# Redesigning a nanobody against protocadherin alpha-9

The target is a cadherin domain of human protocadherin alpha-9.

Target sequence: QLHYSVPEEAEHGTFVGRIAQDLGLELAELVPRLFQLDSKGRGDLLEVNLQNGILFVNSRIDREELCGRSAECSIHLEVIVDRPLQVFHVDVEVKDINDNPPVF

Starting nanobody, numbered sequentially along its chain: QVQLQESGGGLVQPGGSLRLSCAASGSGARILIMGWYRQAPGKQREQVATINLKGRTDYADSVKGRFTISRDNAKNTVYLQMNSLKPEDTAVYYCNASYESIYGELGESWGQGTQVTVSS

Computed backbone of the complex, before any changes:
Amino acid sequence: QLHYSVPEEAEHGTFVGRIAQDLGLELAELVPRLFQLDSKGRGDLLEVNLQNGILFVNSRIDREELCGRSAECSIHLEVIVDRPLQVFHVDVEVKDINDNPPVF
Amino acid sequence: QVQLQESGGGLVQPGGSLRLSCAASGSGARILIMGWYRQAPGKQREQVATINLKGRTDYADSVKGRFTISRDNAKNTVYLQMNSLKPEDTAVYYCNASYESIYGELGESWGQGTQVTVSS
Repeated sequence: QLHYSVPEEAEHGTFVGRIAQDLGLELAELVPRLFQLDSKGRGDLLEVNLQNGILFVNSRIDREELCGRSAECSIHLEVIVDRPLQVFHVDVEVKDINDNPPVF
Repeated sequence: QVQLQESGGGLVQPGGSLRLSCAASGSGARILIMGWYRQAPGKQREQVATINLKGRTDYADSVKGRFTISRDNAKNTVYLQMNSLKPEDTAVYYCNASYESIYGELGESWGQGTQVTVSS
């Protein structure tokens, strides 16, 4: 199972991870194998660019709307590929901005 | 267990059209991929078309441009629109579903098949 993190309020296009590489999938196989990122009802917050295999923020993340005041906030995703059928579980933690102390 | 029920097969003349339907039912499973396969007499079963949750499709070369797969996720139903039918399309057509159970286990189900016959 893969784990990534993003800060809350991350903007469209923010890099999350090299998901195809981390899953051991070649870029050339993503399209023919019907590569799919399933957000399990969380809409289009995260997407994968099939040309480079990069998981990125597709819509601005609002931690309060997504998780309220919960101490833990994660987006649970599945990557689904065919031929053969494989399902990979991916967690993306949404970090509270205040959990990042200033660098002096 | 996901159970599949096909319908829509029959006898049709060359150049004609048919629409197959396959409804999936079962215990809360999430159906990841649905598709159609076919087996002609004396041949091995072959993929015709598959479709995933977001509607991305894959077709056998022999049916591209003539067949269209679609799915209705709310009804867990997959359709195969078959146009410009040829005698070589004659086969038993099987619905297939790949699914994830409520416990996260992967499964596969097949329908019992529906006969399509293309003959004058």

Every binding outcome here is computed from the interface of a predicted structure, so neither structures nor outcomes are measured.

## I33N

Problem: The binder's Ile33, in CDR1, rests against target Asp82. How does asparagine fare there?

Solution: Predicted affinity decreases, so the starting design remains the incumbent. Asn33 hydrogen-bonds to target Gln36 and Asp82, but binder Asn52 loses its bond to the backbone of target Leu34. The new bonds apparently cannot make up for that bond and isoleucine's packing.

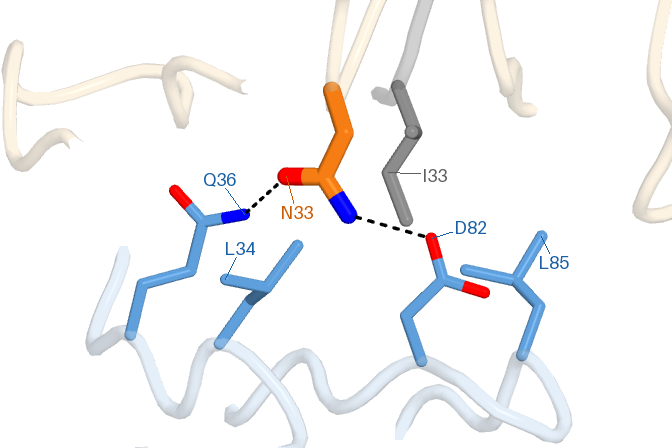
I33N, with the old side chain gray, the new one orange, and target Leu34, Gln36, Asp82 and Leu85 blue. Each close-up shows one of several predicted models, with close polar atoms joined by dashes; a bond that most other predictions lack is treated as absent in the text.

## T50W + L106V

Problem: Binder Thr50 in CDR2 grazes target Leu34 and Asp82, while Leu106 in CDR3 lies against target Leu85 and Val87. What if the first grows and the second shrinks?

Solution: The pair is predicted to be harmful and is dropped. The mutant cannot be placed reliably on the target, so contacts offer no explanation.

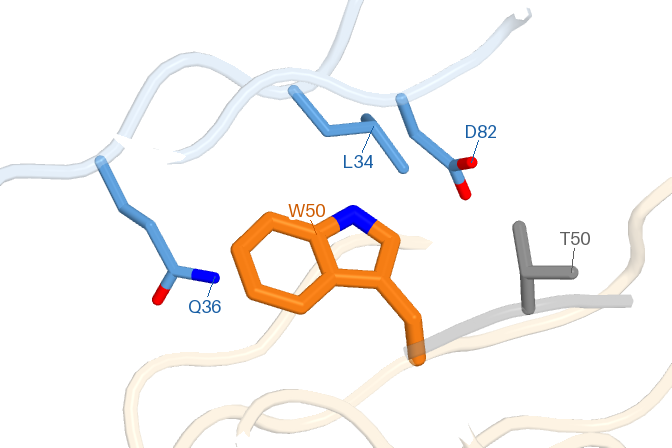
T50W with target Leu34, Gln36 and Asp82.

## T57A + Y103H

Problem: Binder Thr57 in CDR2 only brushes target Leu34, and Tyr103 in CDR3 has no consistent partner. Do alanine and histidine make a difference?

Solution: Predicted binding is stronger, and this mutant becomes the incumbent. Ala57 still brushes Leu34 and His103 makes no lasting contact, leaving the gain unexplained.

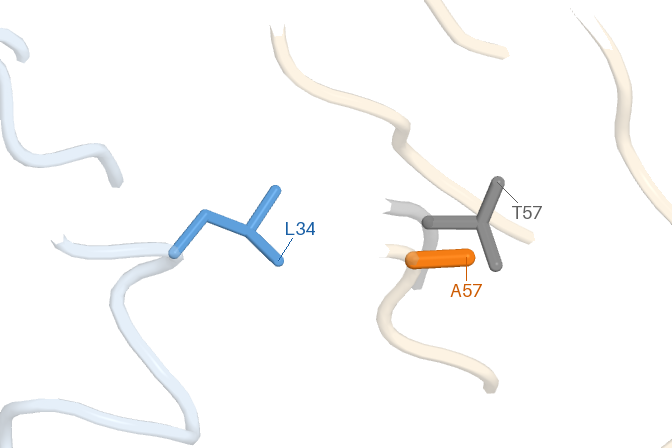
T57A beside target Leu34.

## N52F

Problem: In CDR2, binder Asn52 hydrogen-bonds to the backbone of target Leu34 and leans on Leu34 and Gln36. What does an aromatic ring do here?

Solution: Predicted affinity is far lower, and Asn52 stays. Phe52 touches both residues but cannot form the hydrogen bond, a likely cause of the drop. Binder Lys54 also loses its bonds to target Gln36 and Leu37.

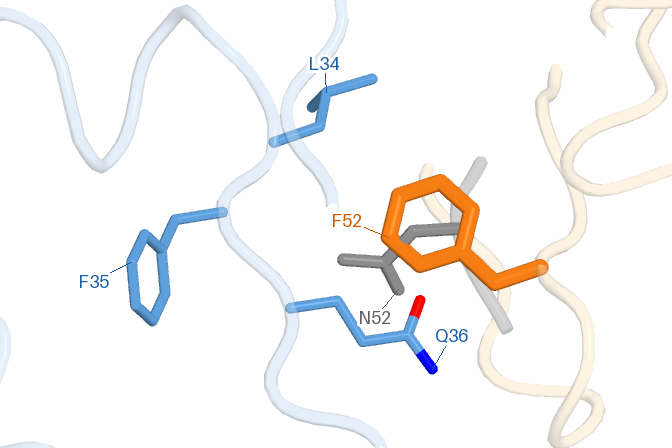
N52F with target Leu34, Phe35 and Gln36.

## I33T + N52H

Problem: Binder Ile33 meets target Asp82, and binder Asn52 bonds to the target backbone at Leu34. How do threonine and histidine compare?

Solution: This mutant is discarded, with much weaker predicted binding. Thr33 hydrogen-bonds to target Gln36, which His52 also touches, but the Leu34 bond disappears, as does the salt bridge from binder Asp58 to target Arg83. New contacts elsewhere suggest a rearranged interface, though neither substitution can be blamed alone.

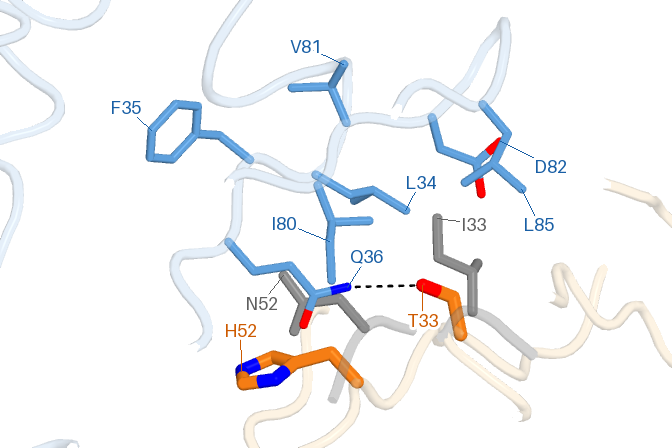
I33T + N52H with target residues including Leu34, Gln36 and Asp82.

## S98F

Problem: Binder Ser98, in CDR3, sits against target Leu85. What follows from making it phenylalanine?

Solution: The substitution is predicted to be harmful and is not kept. Phe98 still touches Leu85 but gains no partner, so its ring may add bulk without a useful interaction.

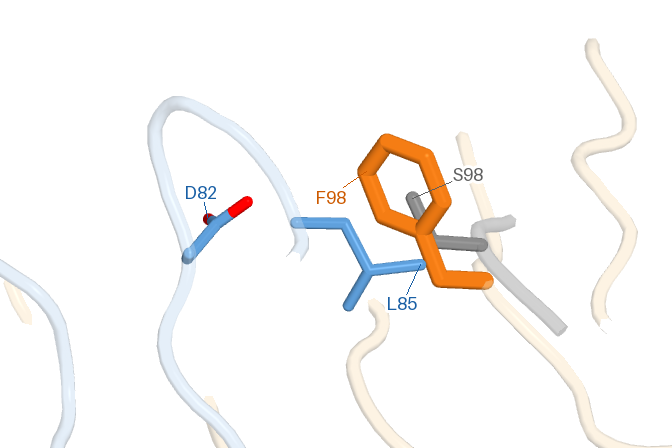
S98F with target Asp82 and Leu85.

## R56D

Problem: Binder Arg56, in CDR2, hydrogen-bonds to the target backbone at Val31 and Phe35 and lies along Leu34. What does reversing its charge do?

Solution: Predicted affinity is about the same, and the incumbent stands. Asp56 only skims Leu34 and Phe35, and binder Lys54 loses its bond to target Leu37. These hydrogen bonds seem to contribute little overall.

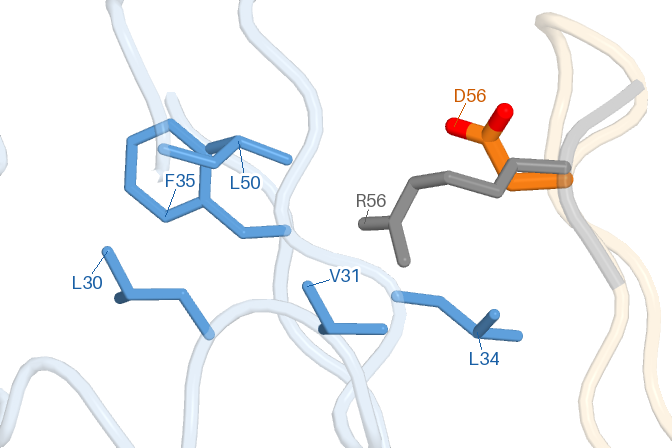
R56D with target residues including Val31, Leu34 and Phe35.

## S98K

Problem: Binder Ser98 offers target Leu85 a small, neutral side chain. How does a long, positive one fare?

Solution: Predicted affinity increases, and Lys98 joins the incumbent. It keeps the Leu85 contact and adds a salt bridge to target Asp82. Lysine's hydrocarbon stem can lie against leucine while its tip reaches the acid, which probably explains the contrast with phenylalanine.

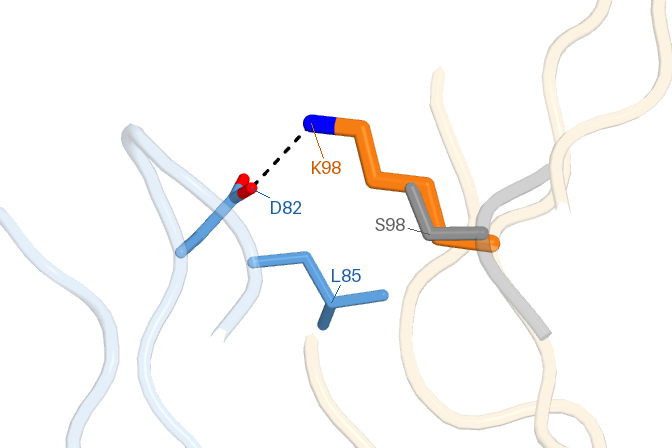
S98K with target Asp82 and Leu85.

## E100I

Problem: Binder Glu100, in CDR3, lies near target Glu78, another negative charge. Does switching to isoleucine matter?

Solution: The substitution is predicted to be harmless but brings no gain, so Glu100 remains. Ile100 has no stable target contact. Any repulsion it removes is probably mild.

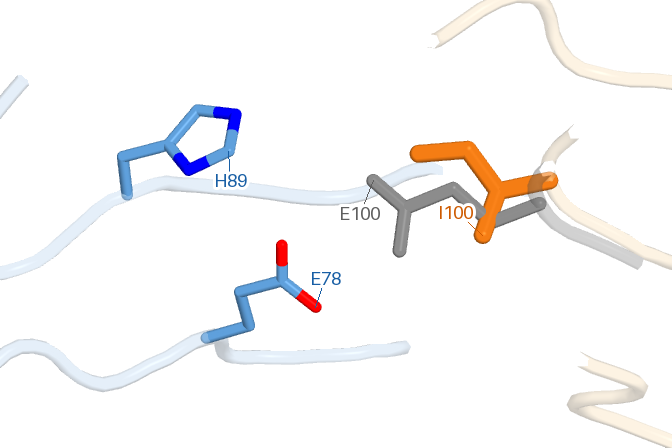
E100I with target Glu78 and His89.

## I33T

Problem: Binder Ile33 still rests on target Asp82. What does threonine do without an accompanying substitution?

Solution: Predicted binding is far weaker, and isoleucine is retained. Thr33 hardly reaches target Gln36 and Asp82, while binder Asn52 trades its Leu34 backbone bond for one to Gln36. I33N loses the same bond, suggesting that isoleucine helps hold CDR2 in position.

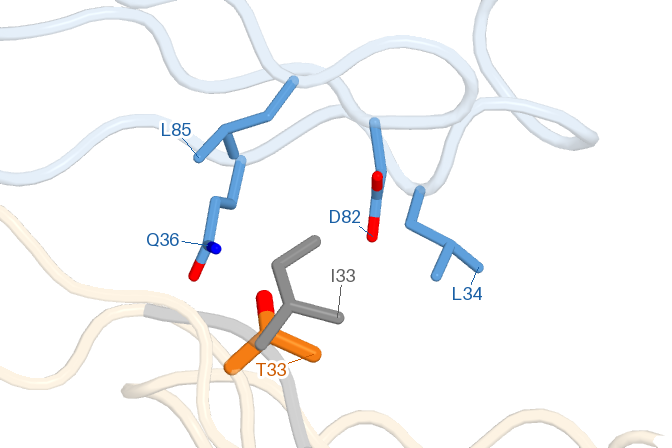
I33T with target Leu34, Gln36, Asp82 and Leu85.

## D58Q

Problem: Binder Asp58, in CDR2, touches target Leu34 and forms a salt bridge with target Arg83. What happens with neutral glutamine?

Solution: The incumbent stays, as predicted affinity is essentially unchanged. Gln58 keeps the Leu34 contact without the bridge, and the backbone of binder Leu32 gains a bond to target Gln36. The bridge may be dispensable, or the new bond may compensate.

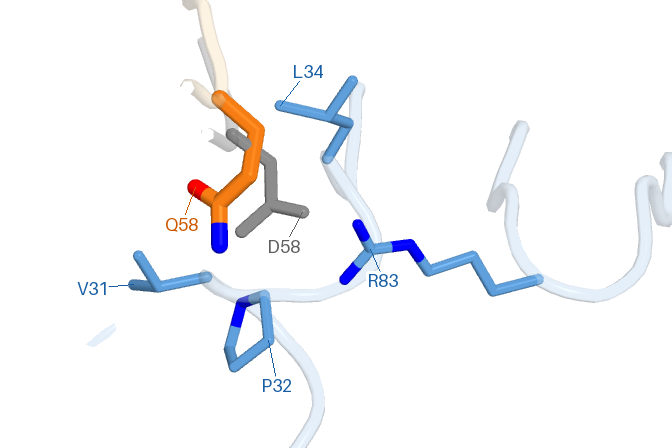
D58Q with target Val31, Pro32, Leu34 and Arg83.

## L53T + R56M

Problem: Binder Leu53, in CDR2, meets target Gln36 through packing and a backbone hydrogen bond. Binder Arg56 contacts target Val31, Leu34 and Phe35. How do threonine and methionine perform together?

Solution: The pair is predicted to be helpful, and both are carried forward. Thr53 hydrogen-bonds to Gln36, and Met56 nestles against target Leu34 and Leu50. Binder Ile33 now reaches Leu34 too, while binder Lys54 loses its bond to Gln36. Better hydrophobic coverage may explain the gain, but neither substitution is tested alone.

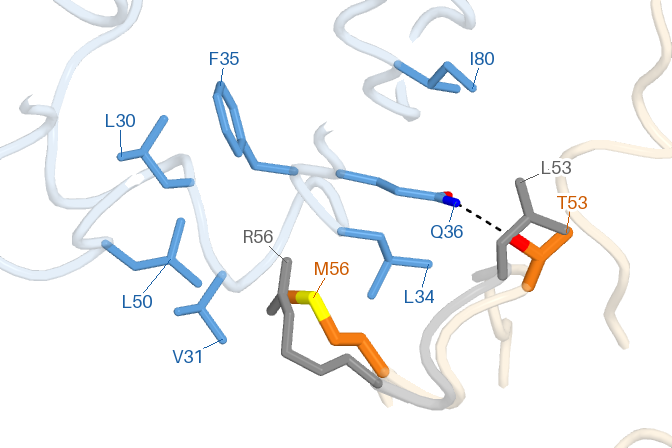
L53T + R56M with target residues including Leu34, Gln36 and Leu50.

## I33W

Problem: Binder Ile33 now contacts both target Leu34 and Asp82. What does a larger hydrophobic residue bring?

Solution: Predicted affinity decreases sharply, and the mutant is set aside. No dependable bound arrangement emerges, so crowding by tryptophan is only a guess.

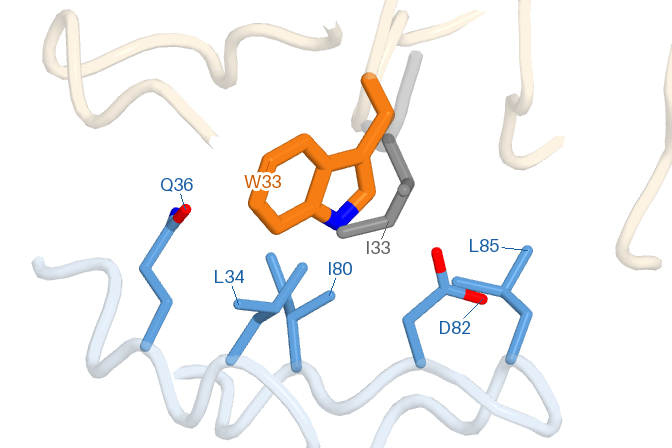
I33W with target residues including Leu34, Ile80 and Asp82.

## N52L + A57V

Problem: Binder Asn52 presses on target Leu34 and bonds to its backbone, while binder Ala57 just grazes it. What is the effect of leucine and valine?

Solution: Much weaker predicted binding leaves the incumbent in place. Leu52 touches target Leu34 and Gln36 without the hydrogen bond, Val57 has no persistent contact, and binder Leu32 leaves target Ile80. The resemblance to N52F points to position 52, although Val57 may contribute.

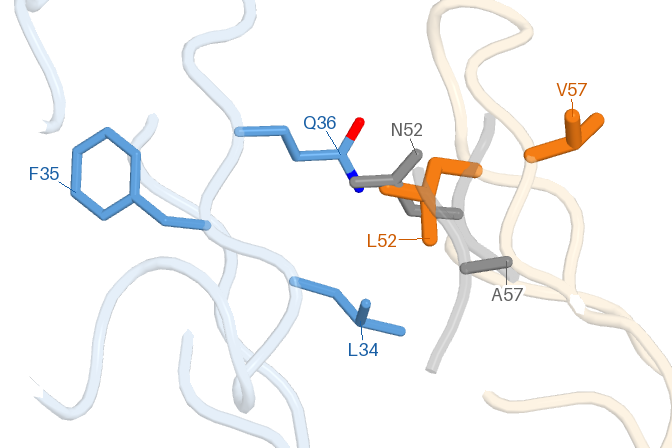
N52L + A57V with target Leu34, Phe35 and Gln36.

## E100V + G107L

Problem: In the binder's CDR3, Glu100 neighbors target Glu78 and Gly107 lightly touches target Leu85. What do two hydrophobic substitutions do?

Solution: Predicted binding holds roughly level, and neither is adopted. Neither Val100 nor Leu107 engages the target consistently, which may be why little changes.

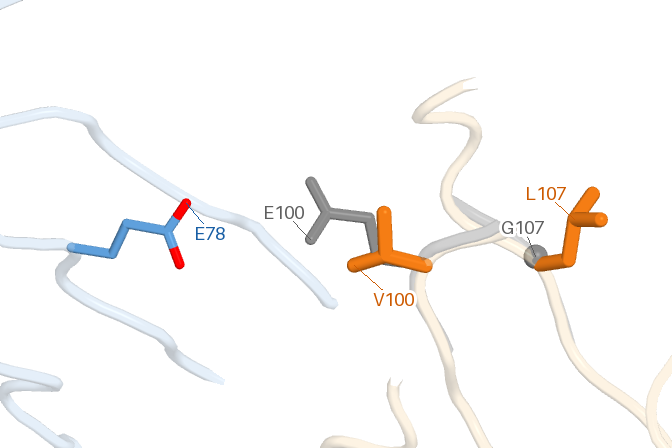
E100V + G107L with target Glu78.

## D58N

Problem: Binder Asp58 now rests on target Pro32 and pairs with target Arg83. How does its amide counterpart compare?

Solution: Predicted affinity is about equal, so Asp58 stays. Asn58 hydrogen-bonds to Arg83 and the Pro32 backbone. Together with D58Q, this suggests that a neutral polar group can replace the charge.

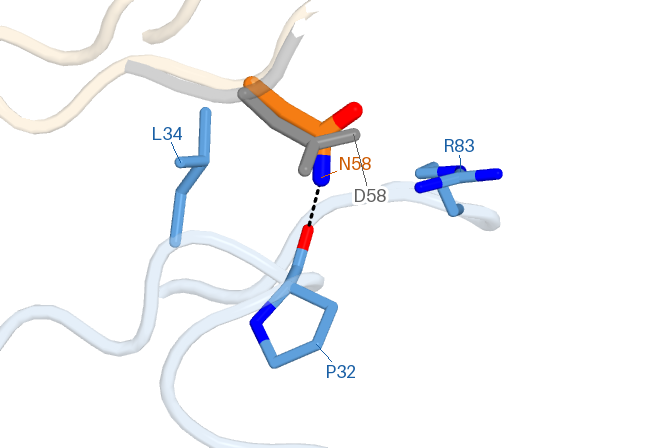
D58N with target Pro32, Leu34 and Arg83.

## L53T + R56M + T57A + S98K + Y103H

The best design carries these five substitutions. Its interface is confidently modelled, and its predicted affinity is far higher than the starting nanobody's.

Final sequence: QVQLQESGGGLVQPGGSLRLSCAASGSGARILIMGWYRQAPGKQREQVATINTKGMADYADSVKGRFTISRDNAKNTVYLQMNSLKPEDTAVYYCNAKYESIHGELGESWGQGTQVTVSS

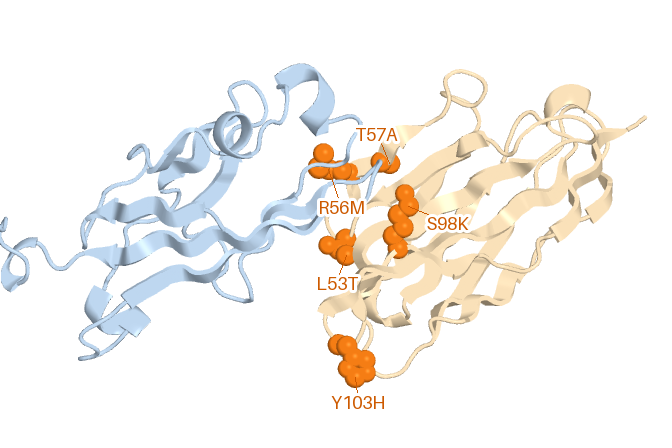
The final complex, with the target pale blue, the binder pale orange and the substituted side chains as orange spheres.

Against this target, the predictions most clearly favor keeping binder Ile33, a medium-sized hydrophobic residue against target Leu34 and Asp82, and binder Asn52, a small amide bonded to the Leu34 backbone. They also favor lysine at binder position 98, reaching target Asp82 and Leu85. Two binder pairs are favored as tested together: polar Thr53 facing target Gln36 with nonpolar Met56 over target Leu34 and Leu50, and, for unclear reasons, Ala57 with His103.

The modelled interface also retains salt bridges from binder Arg30 to target Asp38 and Glu78, while binder Leu32 and Leu106 cover target Ile80, Leu85 and Val87, though no mutant isolates their roles. Binder position 58 tolerates neutral amides, and removing the charge at 100 brings no predicted gain. The predictions argue against small polar residues or tryptophan at 33, aromatic or hydrophobic replacements at 52, phenylalanine at 98, and the combination T50W + L106V.